Nanobody variants against a Bacteroidota ferritin/DPS domain-containing protein

The target is a ferritin/DPS domain-containing protein from Bacteroidota, possibly a single domain of it: MKNVKSNEAVADLNAKEREIEQLQVLLANYQLYYQNLRNFHWNVGGSNFFQLHDKFEELYNDASDKVDEIAERILTLDGHPLGNFSDYVAISSIQEANSNCSGTEMVNQVIQSHNILIEKVKEVIVEANENGDEGTLDILPAYVSYFEKLNWMFKAYLR

The starting nanobody, numbered sequentially rather than by an antibody scheme, is: QVQLVESGGGMVQPGGSLRLSCAASGFMFILYDMSWVRRAPGKGPEWVSTINHNGSSTSYADSVKGRFTISRDNAKNTLYLQMNSLKPEDTALYYCARGGFLGSPPGLKHWGQGTQVTVSS

A model of the two together, with the target as the first chain:
Amino acid sequence: MKNVKSNEAVADLNAKEREIEQLQVLLANYQLYYQNLRNFHWNVGGSNFFQLHDKFEELYNDASDKVDEIAERILTLDGHPLGNFSDYVAISSIQEANSNCSGTEMVNQVIQSHNILIEKVKEVIVEANENGDEGTLDILPAYVSYFEKLNWMFKAYLR
Amino acid sequence: QVQLVESGGGMVQPGGSLRLSCAASGFMFILYDMSWVRRAPGKGPEWVSTINHNGSSTSYADSVKGRFTISRDNAKNTLYLQMNSLKPEDTALYYCARGGFLGSPPGLKHWGQGTQVTVSS
């Protein structure tokens, strides 16, 4: 293979592949976050039940919309989004939650999940910038500000 | 910096067995279908076997079906080929190949350097 053409073609393909790989990682984490929020919504108890029950539902509805947006972005970029729970569990940094815990412990887990999601969104943004992918850059930065605001609110709740 | 490194080849008598390994790096292994391709002396490449990204689906060329088993360990980023009941016609340089982007046909674009398998008495 000729070095100049091969290197340029490999670099372009690698950059697009890296972006889609990071979108798959983000998708997997979002799926675990989504299911954990449903688990918390179902199983939370205690004196703050109504607040947390409603807030976890609000969050998992947003997560459901974002899962679809991420998967369709992968499709738009000519990728194939992973669709199996076993793949999500294998890839995700966010782990399946144990809901045998207090509402306060659930909120702490949600804050940690938001920190992971911020990290994964920023990793996609790095690759999208390298690819000149303005479409992804139009979508994902808003996720970061959304989670940052939520974490301030949850930390206020925990005070 | 996709890297595929095959190992486990060698000389074996007819009827013998070998297990080939392929160590993958530079990409997210779990996202890709993987294949074994072989090249016998004086021949073009011949597809041997493919395994999908999570290992749930495998396929084999008719010439190796029932004798070869493809597998993968996604935790170790490793692809395997267990070759049993080897025949002289299995003599070839065996390549690990990554499928194209997510479900593309078996990977003519991303091959390792190969490991030699020689079956002779």
């Amino acid at each position: 293979m000729k070095n100049v053409k091969s290197n340029e073609a490999v670099a372009d393909l690698n950059a697009k592949e890296r972006e889609i790989e990071q979108l798959q990682v983000l998708l997997a984490n979002y799926q675990l976050y989504y299911q954990n929020l449903r688990n918390f919504h179902w199983n939370v108890g205690g004196s703050n039940f109504f607040q947390l029950h409603d807030k976890f539902e609000e969050l998992y509805n947003d997560a459901s919309d974002k899962v679809d947006e991420i998967a369709e972005r992968i499709l738009t970029l000519d990728g194939h989004p992973l669709g199996n729970f076993s793949d999500y569990v294998a890839i995700s940094s966010i782990q399946e939650a144990n809901s045998n815990c207090s509402g306060t412990e659930m909120v702490n887990q949600v804050i940690q999940s938001h920190n992971i999601l911020i990290e994964k969104v920023k990793e996609v943004i790095v690759e999208a910038n390298e690819n000149g992918d303005e479409g992804t850059l139009d979508i994902l930065p808003a996720y970061v500000s959304y989670f940052e605001k939520l974490n301030w609110m949850f930390k206020a709740y925990l005070r | 910096q996709v890297q595929l490194v095959e190992s486990g080849g060698g000389m074996v008598q007819p009827g013998g067995s070998l297990r080939l390994s392929c160590a993958a790096s530079g990409f997210m292994f779990i996202l890709y279908d993987m294949s074994w391709v072989r090249r016998a002396p004086g021949k073009g490449p011949e597809w041997v076997s493919t395994i999908n990204h999570n290992g749930s689906s495998t396929s084999y060329a008719d010439s190796v079906k029932g004798r070869f088993t493809i597998s993968r360990d996604n935790a170790k980023n490793t692809l395997y080929l267990q070759m049993n009941s080897l025949k002289p016609e299995d003599t070839a340089l065996y390549y690990c190949a990554r499928g194209g982007f997510l479900g593309s046909p078996p990977g003519l674009k991303h091959w390792g350097q190969g490991t030699q398998v020689t079956v002779s008495s």

All structures and binding effects described here are computed, and none has been measured in a laboratory.

Round 1, M28→H + L31→V, ranks worse than the starting nanobody, which remains the parent sequence. In the binder's CDR1, M28 lies against target E21 and V25, and L31 against target E21, Q24 and L82. The variant cannot be placed reliably on the target, and this round does not separate the effects of the two swaps.

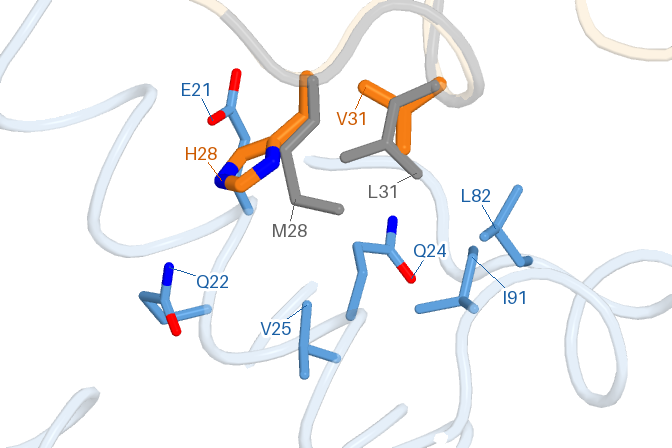
M28→H + L31→V laid onto the earlier pose, with old side chains gray, new ones orange, and target residues including E21, Q24, V25 and L82 blue. Only one of the repeated predictions is pictured each time, with dashes for its possible hydrogen bonds; a bond that most other predictions lack is treated as absent in the text.

Round 2, G103→R + K109→T in CDR3, gives a predicted gain and becomes the parent sequence. G103 has no stable contact, whereas R103 rests on target G79 and forms a backbone-to-backbone hydrogen bond with target D78. Binder S104 also gains a backbone hydrogen bond to D78, while position 109 trades a glancing contact with target L13 for one with V10. Closer engagement of the target loop may help, but neither swap can take the credit alone.

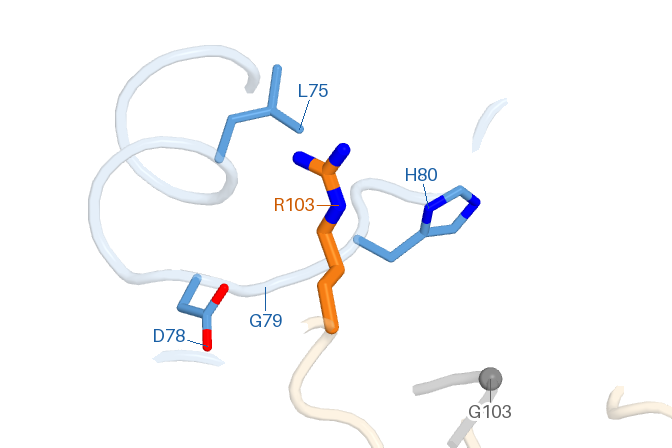
G103→R near target D78, G79 and H80, with the old binder laid onto the new pose.

In round 3, T109→G ranks level with the parent sequence and is not kept. The faint contact with target V10 disappears, as do the backbone hydrogen bonds from binder R103 and S104 to target D78. Those bonds therefore seem dispensable.

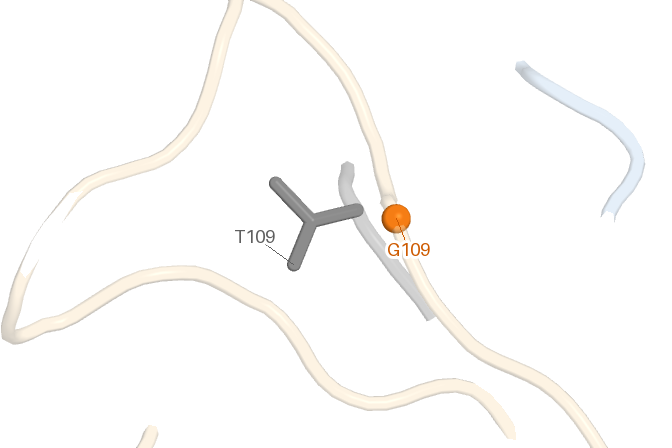
T109→G, with no target residue near enough to be drawn.

Round 4 tries F27→L in CDR1, with no clear predicted change, so F27 stays. The phenylalanine only grazes target E21, and leucine grazes both E21 and L13. New contacts elsewhere, from binder V2 to target D12 and from binder F101 to target H80, bring no evident benefit.

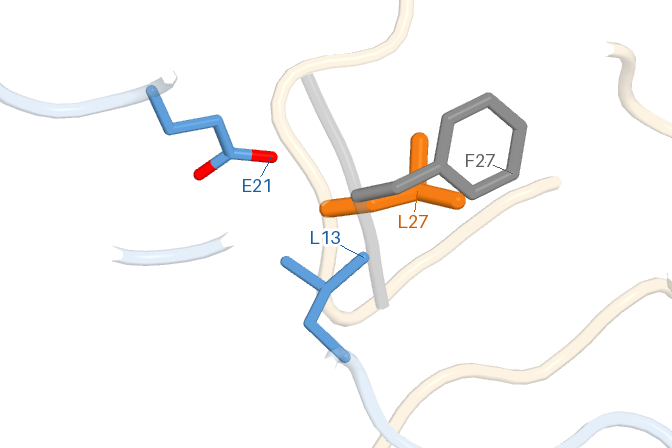
F27→L beside target L13 and E21.

The CDR3 swap L102→I, in round 5, performs about like the parent sequence and is set aside. Leucine lightly touches target K16, I20, L77 and D78, while isoleucine settles against E17 and I20. Binder F101 gains a backbone hydrogen bond with target H80 as binder S104 loses its bond to target D78, so the changes may offset each other.

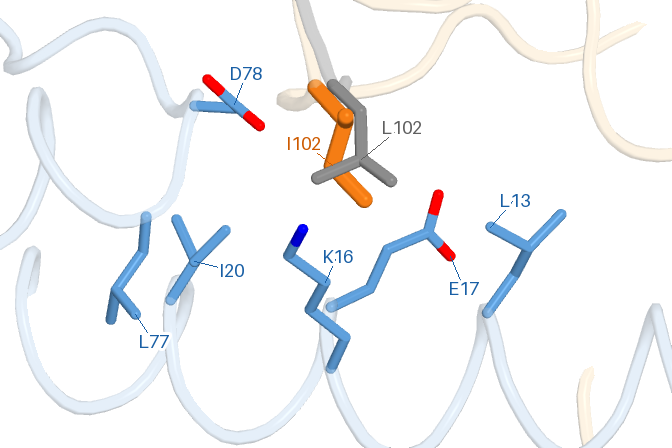
L102→I among target K16, E17, I20, L77 and D78.

Round 6 combines F27→Y + I30→V in CDR1 and roughly ties, leaving the parent sequence in place. Either aromatic ring at 27 merely brushes target E21, and the shorter valine gives up most of isoleucine's contact with target I91. Binder M28 also loses its backbone hydrogen bond to target E21, and binder L31 its contact with target Q24, at no apparent cost.

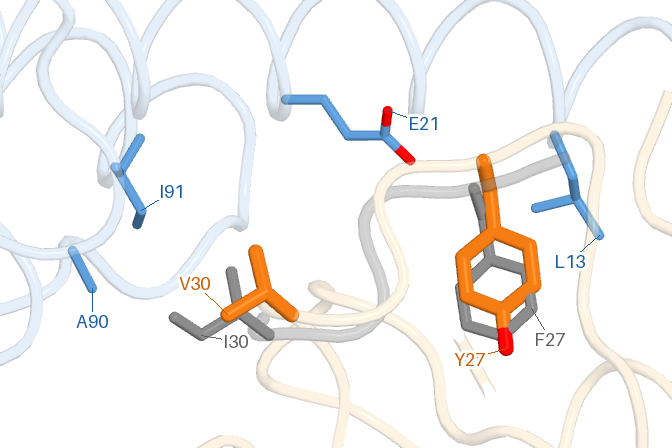
F27→Y + I30→V with target L13, E21, A90 and I91.

In round 7, M28→N + R98→N brings a large predicted loss and is dropped. In the parent sequence, M28 contacts target E21 and V25, and R98 in CDR3 forms a salt bridge with target E17. The variant has no dependable modelled pose. It removes a hydrophobic side chain and a positive charge together, and either or both could account for the loss.

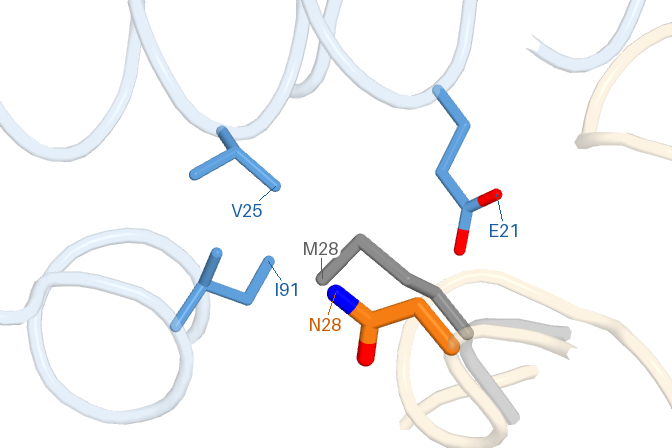
M28→N near target E21, V25 and I91.

Round 8, G99→A + R103→P in CDR3, is about equal by the score, and neither swap is carried forward. Position 99 makes no lasting contact as glycine or alanine. Proline lies against target D78, replacing the arginine's backbone bond there and its contact with G79, and binder S104 loses its bond to D78. Again, these hydrogen bonds look optional.

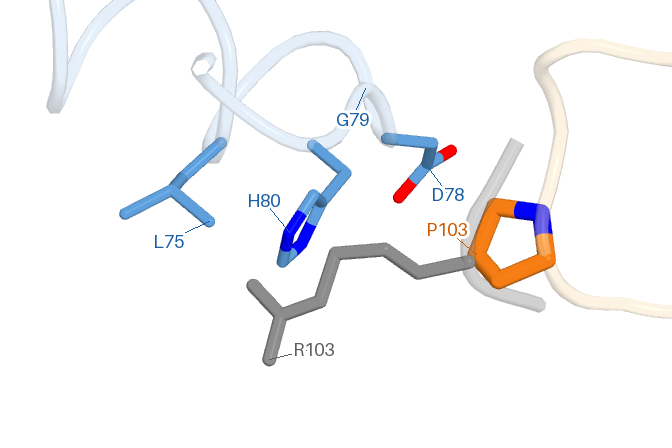
R103→P beside target L75, D78, G79 and H80.

With L31→F + H110→Y, round 9 underperforms in silico and is discarded. Binder L31 fits against target E21, Q24 and L82, and H110 in CDR3 against target V10, but the variant yields no trustworthy pose. A larger ring could crowd either site. Position 31 has changed only alongside other swaps, so its own tolerance is uncertain.

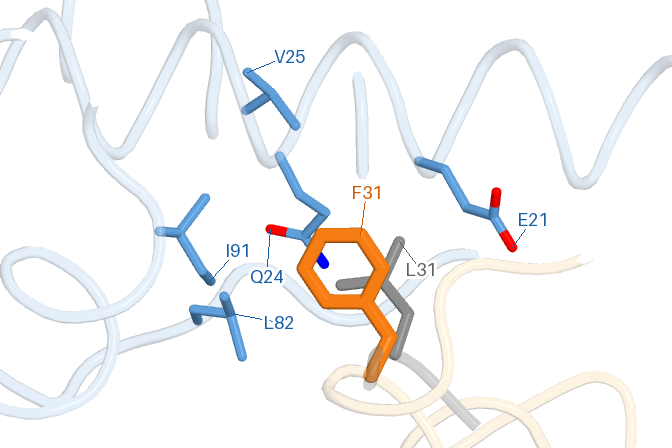
L31→F among target E21, Q24, V25, L82 and I91.

Round 10, L102→K, ranks about the same, and leucine is retained. Lysine exchanges light contacts with target K16, I20, L77 and D78 for firmer packing on D78, while binder S104 loses its backbone bond to that residue. A positive charge beside this aspartate offers no net predicted advantage.

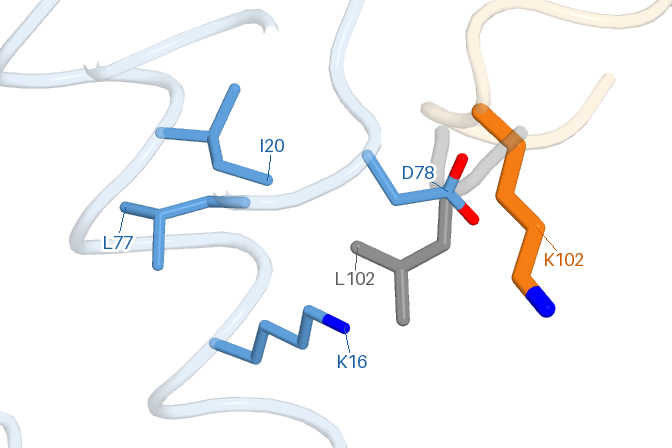
L102→K with target K16, I20, L77 and D78.

In round 11, M28→I is essentially neutral in silico, and the parent sequence stands. Isoleucine preserves both the packing and the backbone hydrogen bond at target E21, though not the contact with V25. Another aliphatic side chain can apparently do methionine's job.

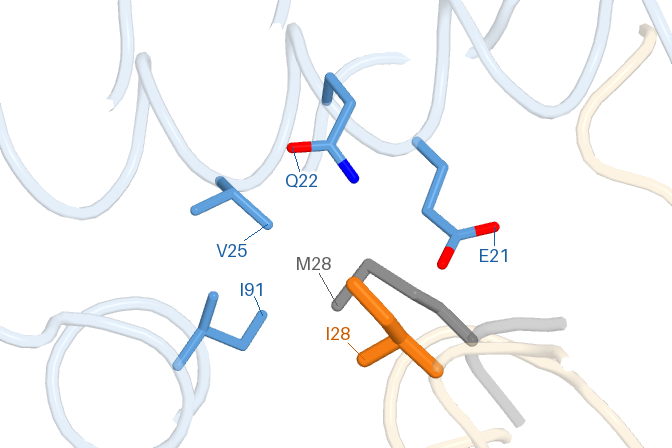
M28→I near target E21, Q22, V25 and I91.

Round 12 makes M28→H alone, which ranks far worse and is not kept. Methionine's contacts with target E21 and V25 give way to a complex that cannot be modelled with confidence. Since isoleucine is tolerated, the polarity or shape of the histidine ring is a likely cause. This swap could also explain the loss in round 1.

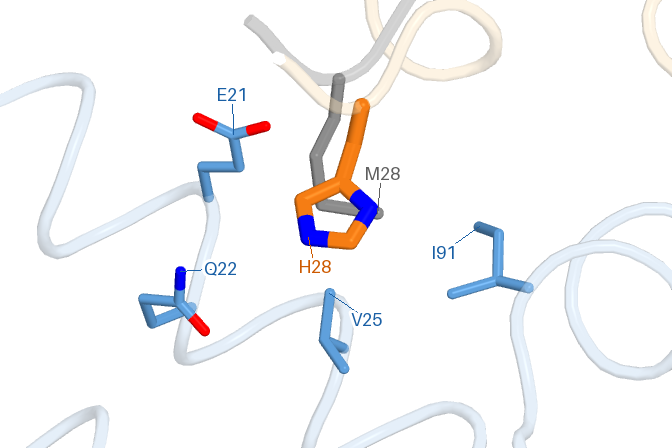
M28→H near target E21, Q22, V25 and I91.

G100→S, in round 13, outperforms the parent sequence in silico and replaces it. This CDR3 glycine has no consistent contact, but serine lies against target L13 and hydrogen-bonds to target E17, the partner of binder R98. A small hydrogen-bond donor plausibly suits the space beside that carboxylate. Binder P105, T109 and W111 also pick up contacts with target K5, L13 and M1 respectively, while binder M28 loses its backbone bond to target E21.

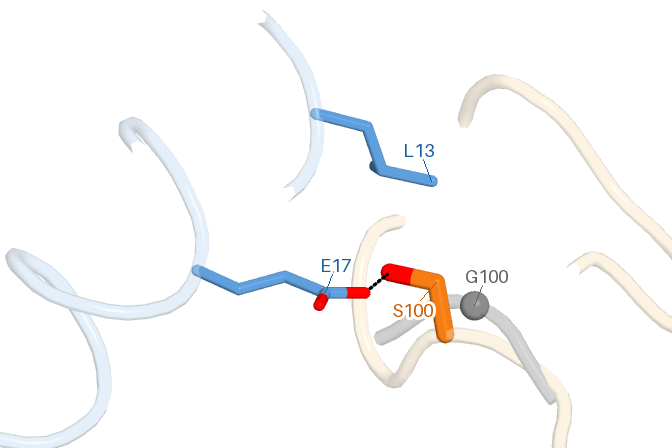
G100→S beside target L13 and E17.

Round 14, R98→F, is inferior by the score, so arginine stays. The salt bridge to target E17 is lost, and phenylalanine leans on target L13 instead. The binder shifts, bringing its V2 and F27 onto L13 as well, while its Y32 stops packing against target E21. The added hydrophobic contact does not seem to make up for the charge pair.

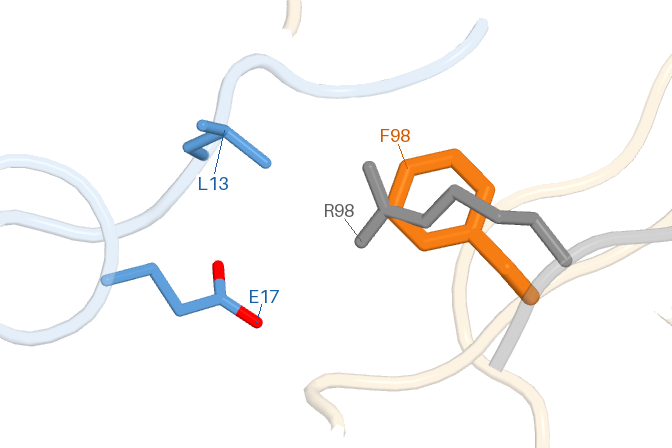
R98→F beside target L13 and E17.

Round 15 pairs R98→H + S100→M for a predicted loss, and both are dropped. Histidine makes no stable contact in place of the salt bridge, and methionine touches target E17 without serine's hydrogen bond. The pose moves, with binder F101 leaving target I20 and E21, and binder L102 leaving target K16. The result fits a preference for polar partners at E17, though the share of each swap is unknown.

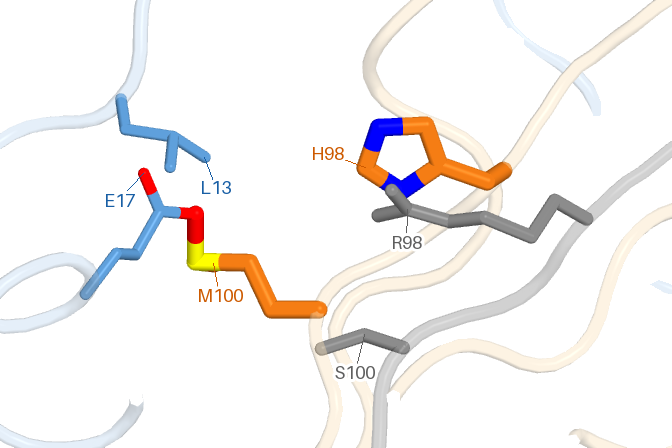
R98→H + S100→M with target L13 and E17.

In round 16, M28→T ranks far worse, and methionine is kept. Threonine still packs against target E21 and even hydrogen-bonds to it, but lacks the contact with V25. Elsewhere, binder F101 moves from target E21 to Q24, and binder T109 leaves target L13. Isoleucine also misses V25 without penalty, so the contacts do not fully explain the loss. Hydrophobic character at 28 is the likelier requirement.

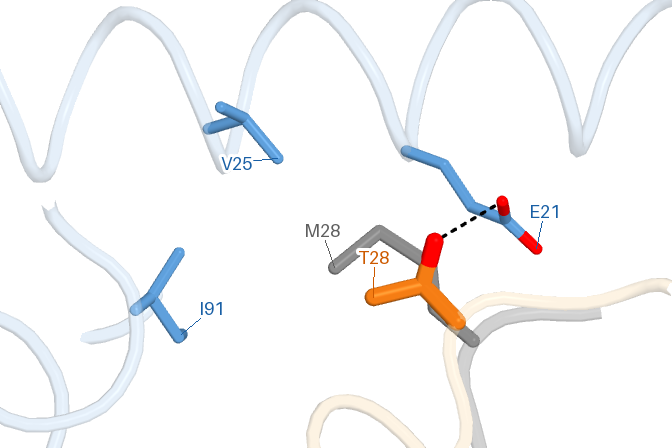
M28→T near target E21, V25 and I91.

Round 17, F101→L in CDR3, is superior by the score and becomes the parent sequence. Leucine keeps the packing against target I20 and E21 and adds a backbone hydrogen bond to target E17, perhaps because the smaller side chain lets the loop sit closer. Binder M28 regains its backbone bond to E21, and binder H53 and L102 meet target L82 and D78 respectively. The contacts with target M1 and K5 disappear.

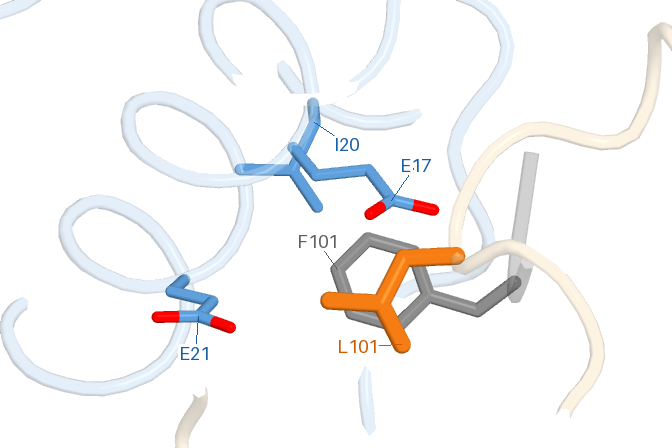
F101→L among target E17, I20 and E21.

Round 18, R103→K + P105→I in CDR3, ranks better, and both swaps are kept. Lysine retains the backbone-to-backbone bond with target D78 but packs against G79 and H80 rather than D78. Isoleucine, like proline, only skims target L13. Binder L102 gains packing on target I20 as binder L101 loses it on target E21. The contacts do not reveal which swap is responsible.

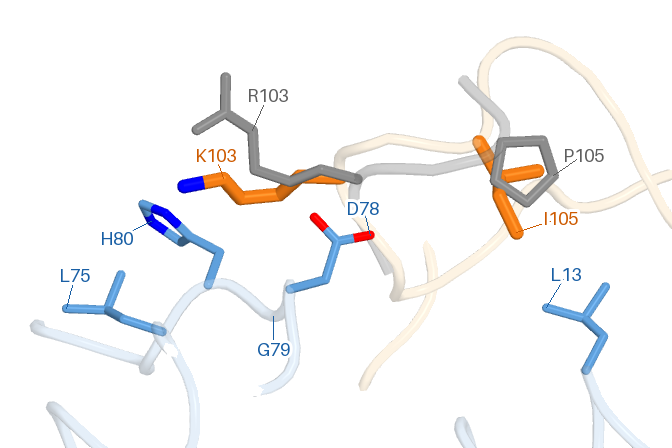
R103→K + P105→I with target L13, D78, G79 and H80.

The best design of the series comes from round 18 and differs from the start by G100→S + F101→L + G103→K + P105→I + K109→T. It ranks far better than the start and has a confidently predicted interface. Its sequence is: QVQLVESGGGMVQPGGSLRLSCAASGFMFILYDMSWVRRAPGKGPEWVSTINHNGSSTSYADSVKGRFTISRDNAKNTLYLQMNSLKPEDTALYYCARGSLLKSIPGLTHWGQGTQVTVSS

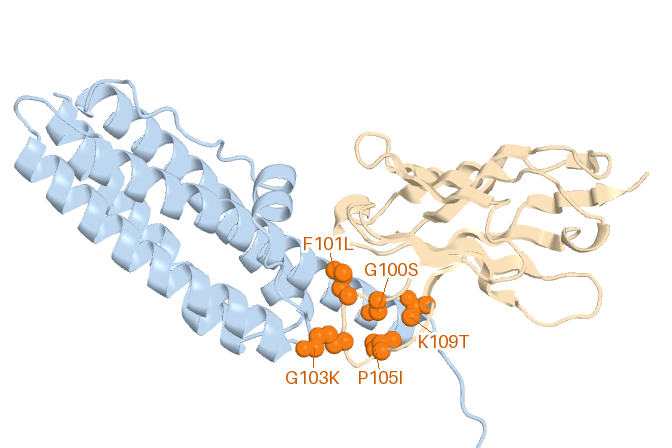
The final complex, with the target pale blue, the binder pale orange and side chains that differ from the start as orange spheres.

The predictions favor a binder that gives target E17 polar partners and covers the helical surface around target I20, E21 and V25 with hydrophobic side chains. In CDR3, that means arginine at 98 for the salt bridge, serine at 100 for a hydrogen bond, and leucine rather than phenylalanine at 101. In CDR1, it means methionine or isoleucine at 28. Binder L31, which lies on target E21 and Q24, is prudent to keep. So are binder Y32 and H53, which hydrogen-bond to target E21 and D87 respectively, although neither is varied here.

Toward the target loop from D78 to H80, the favored design places K103, accompanied further along CDR3 by I105 and T109, but each is supported only as part of a pair, and the hydrogen bonds to D78 appear expendable. Binder positions 27 and 102 accept the substitutions tried. The predictions argue against histidine, threonine and probably asparagine at 28, and against giving up the arginine at 98, even in exchange for new hydrophobic contact.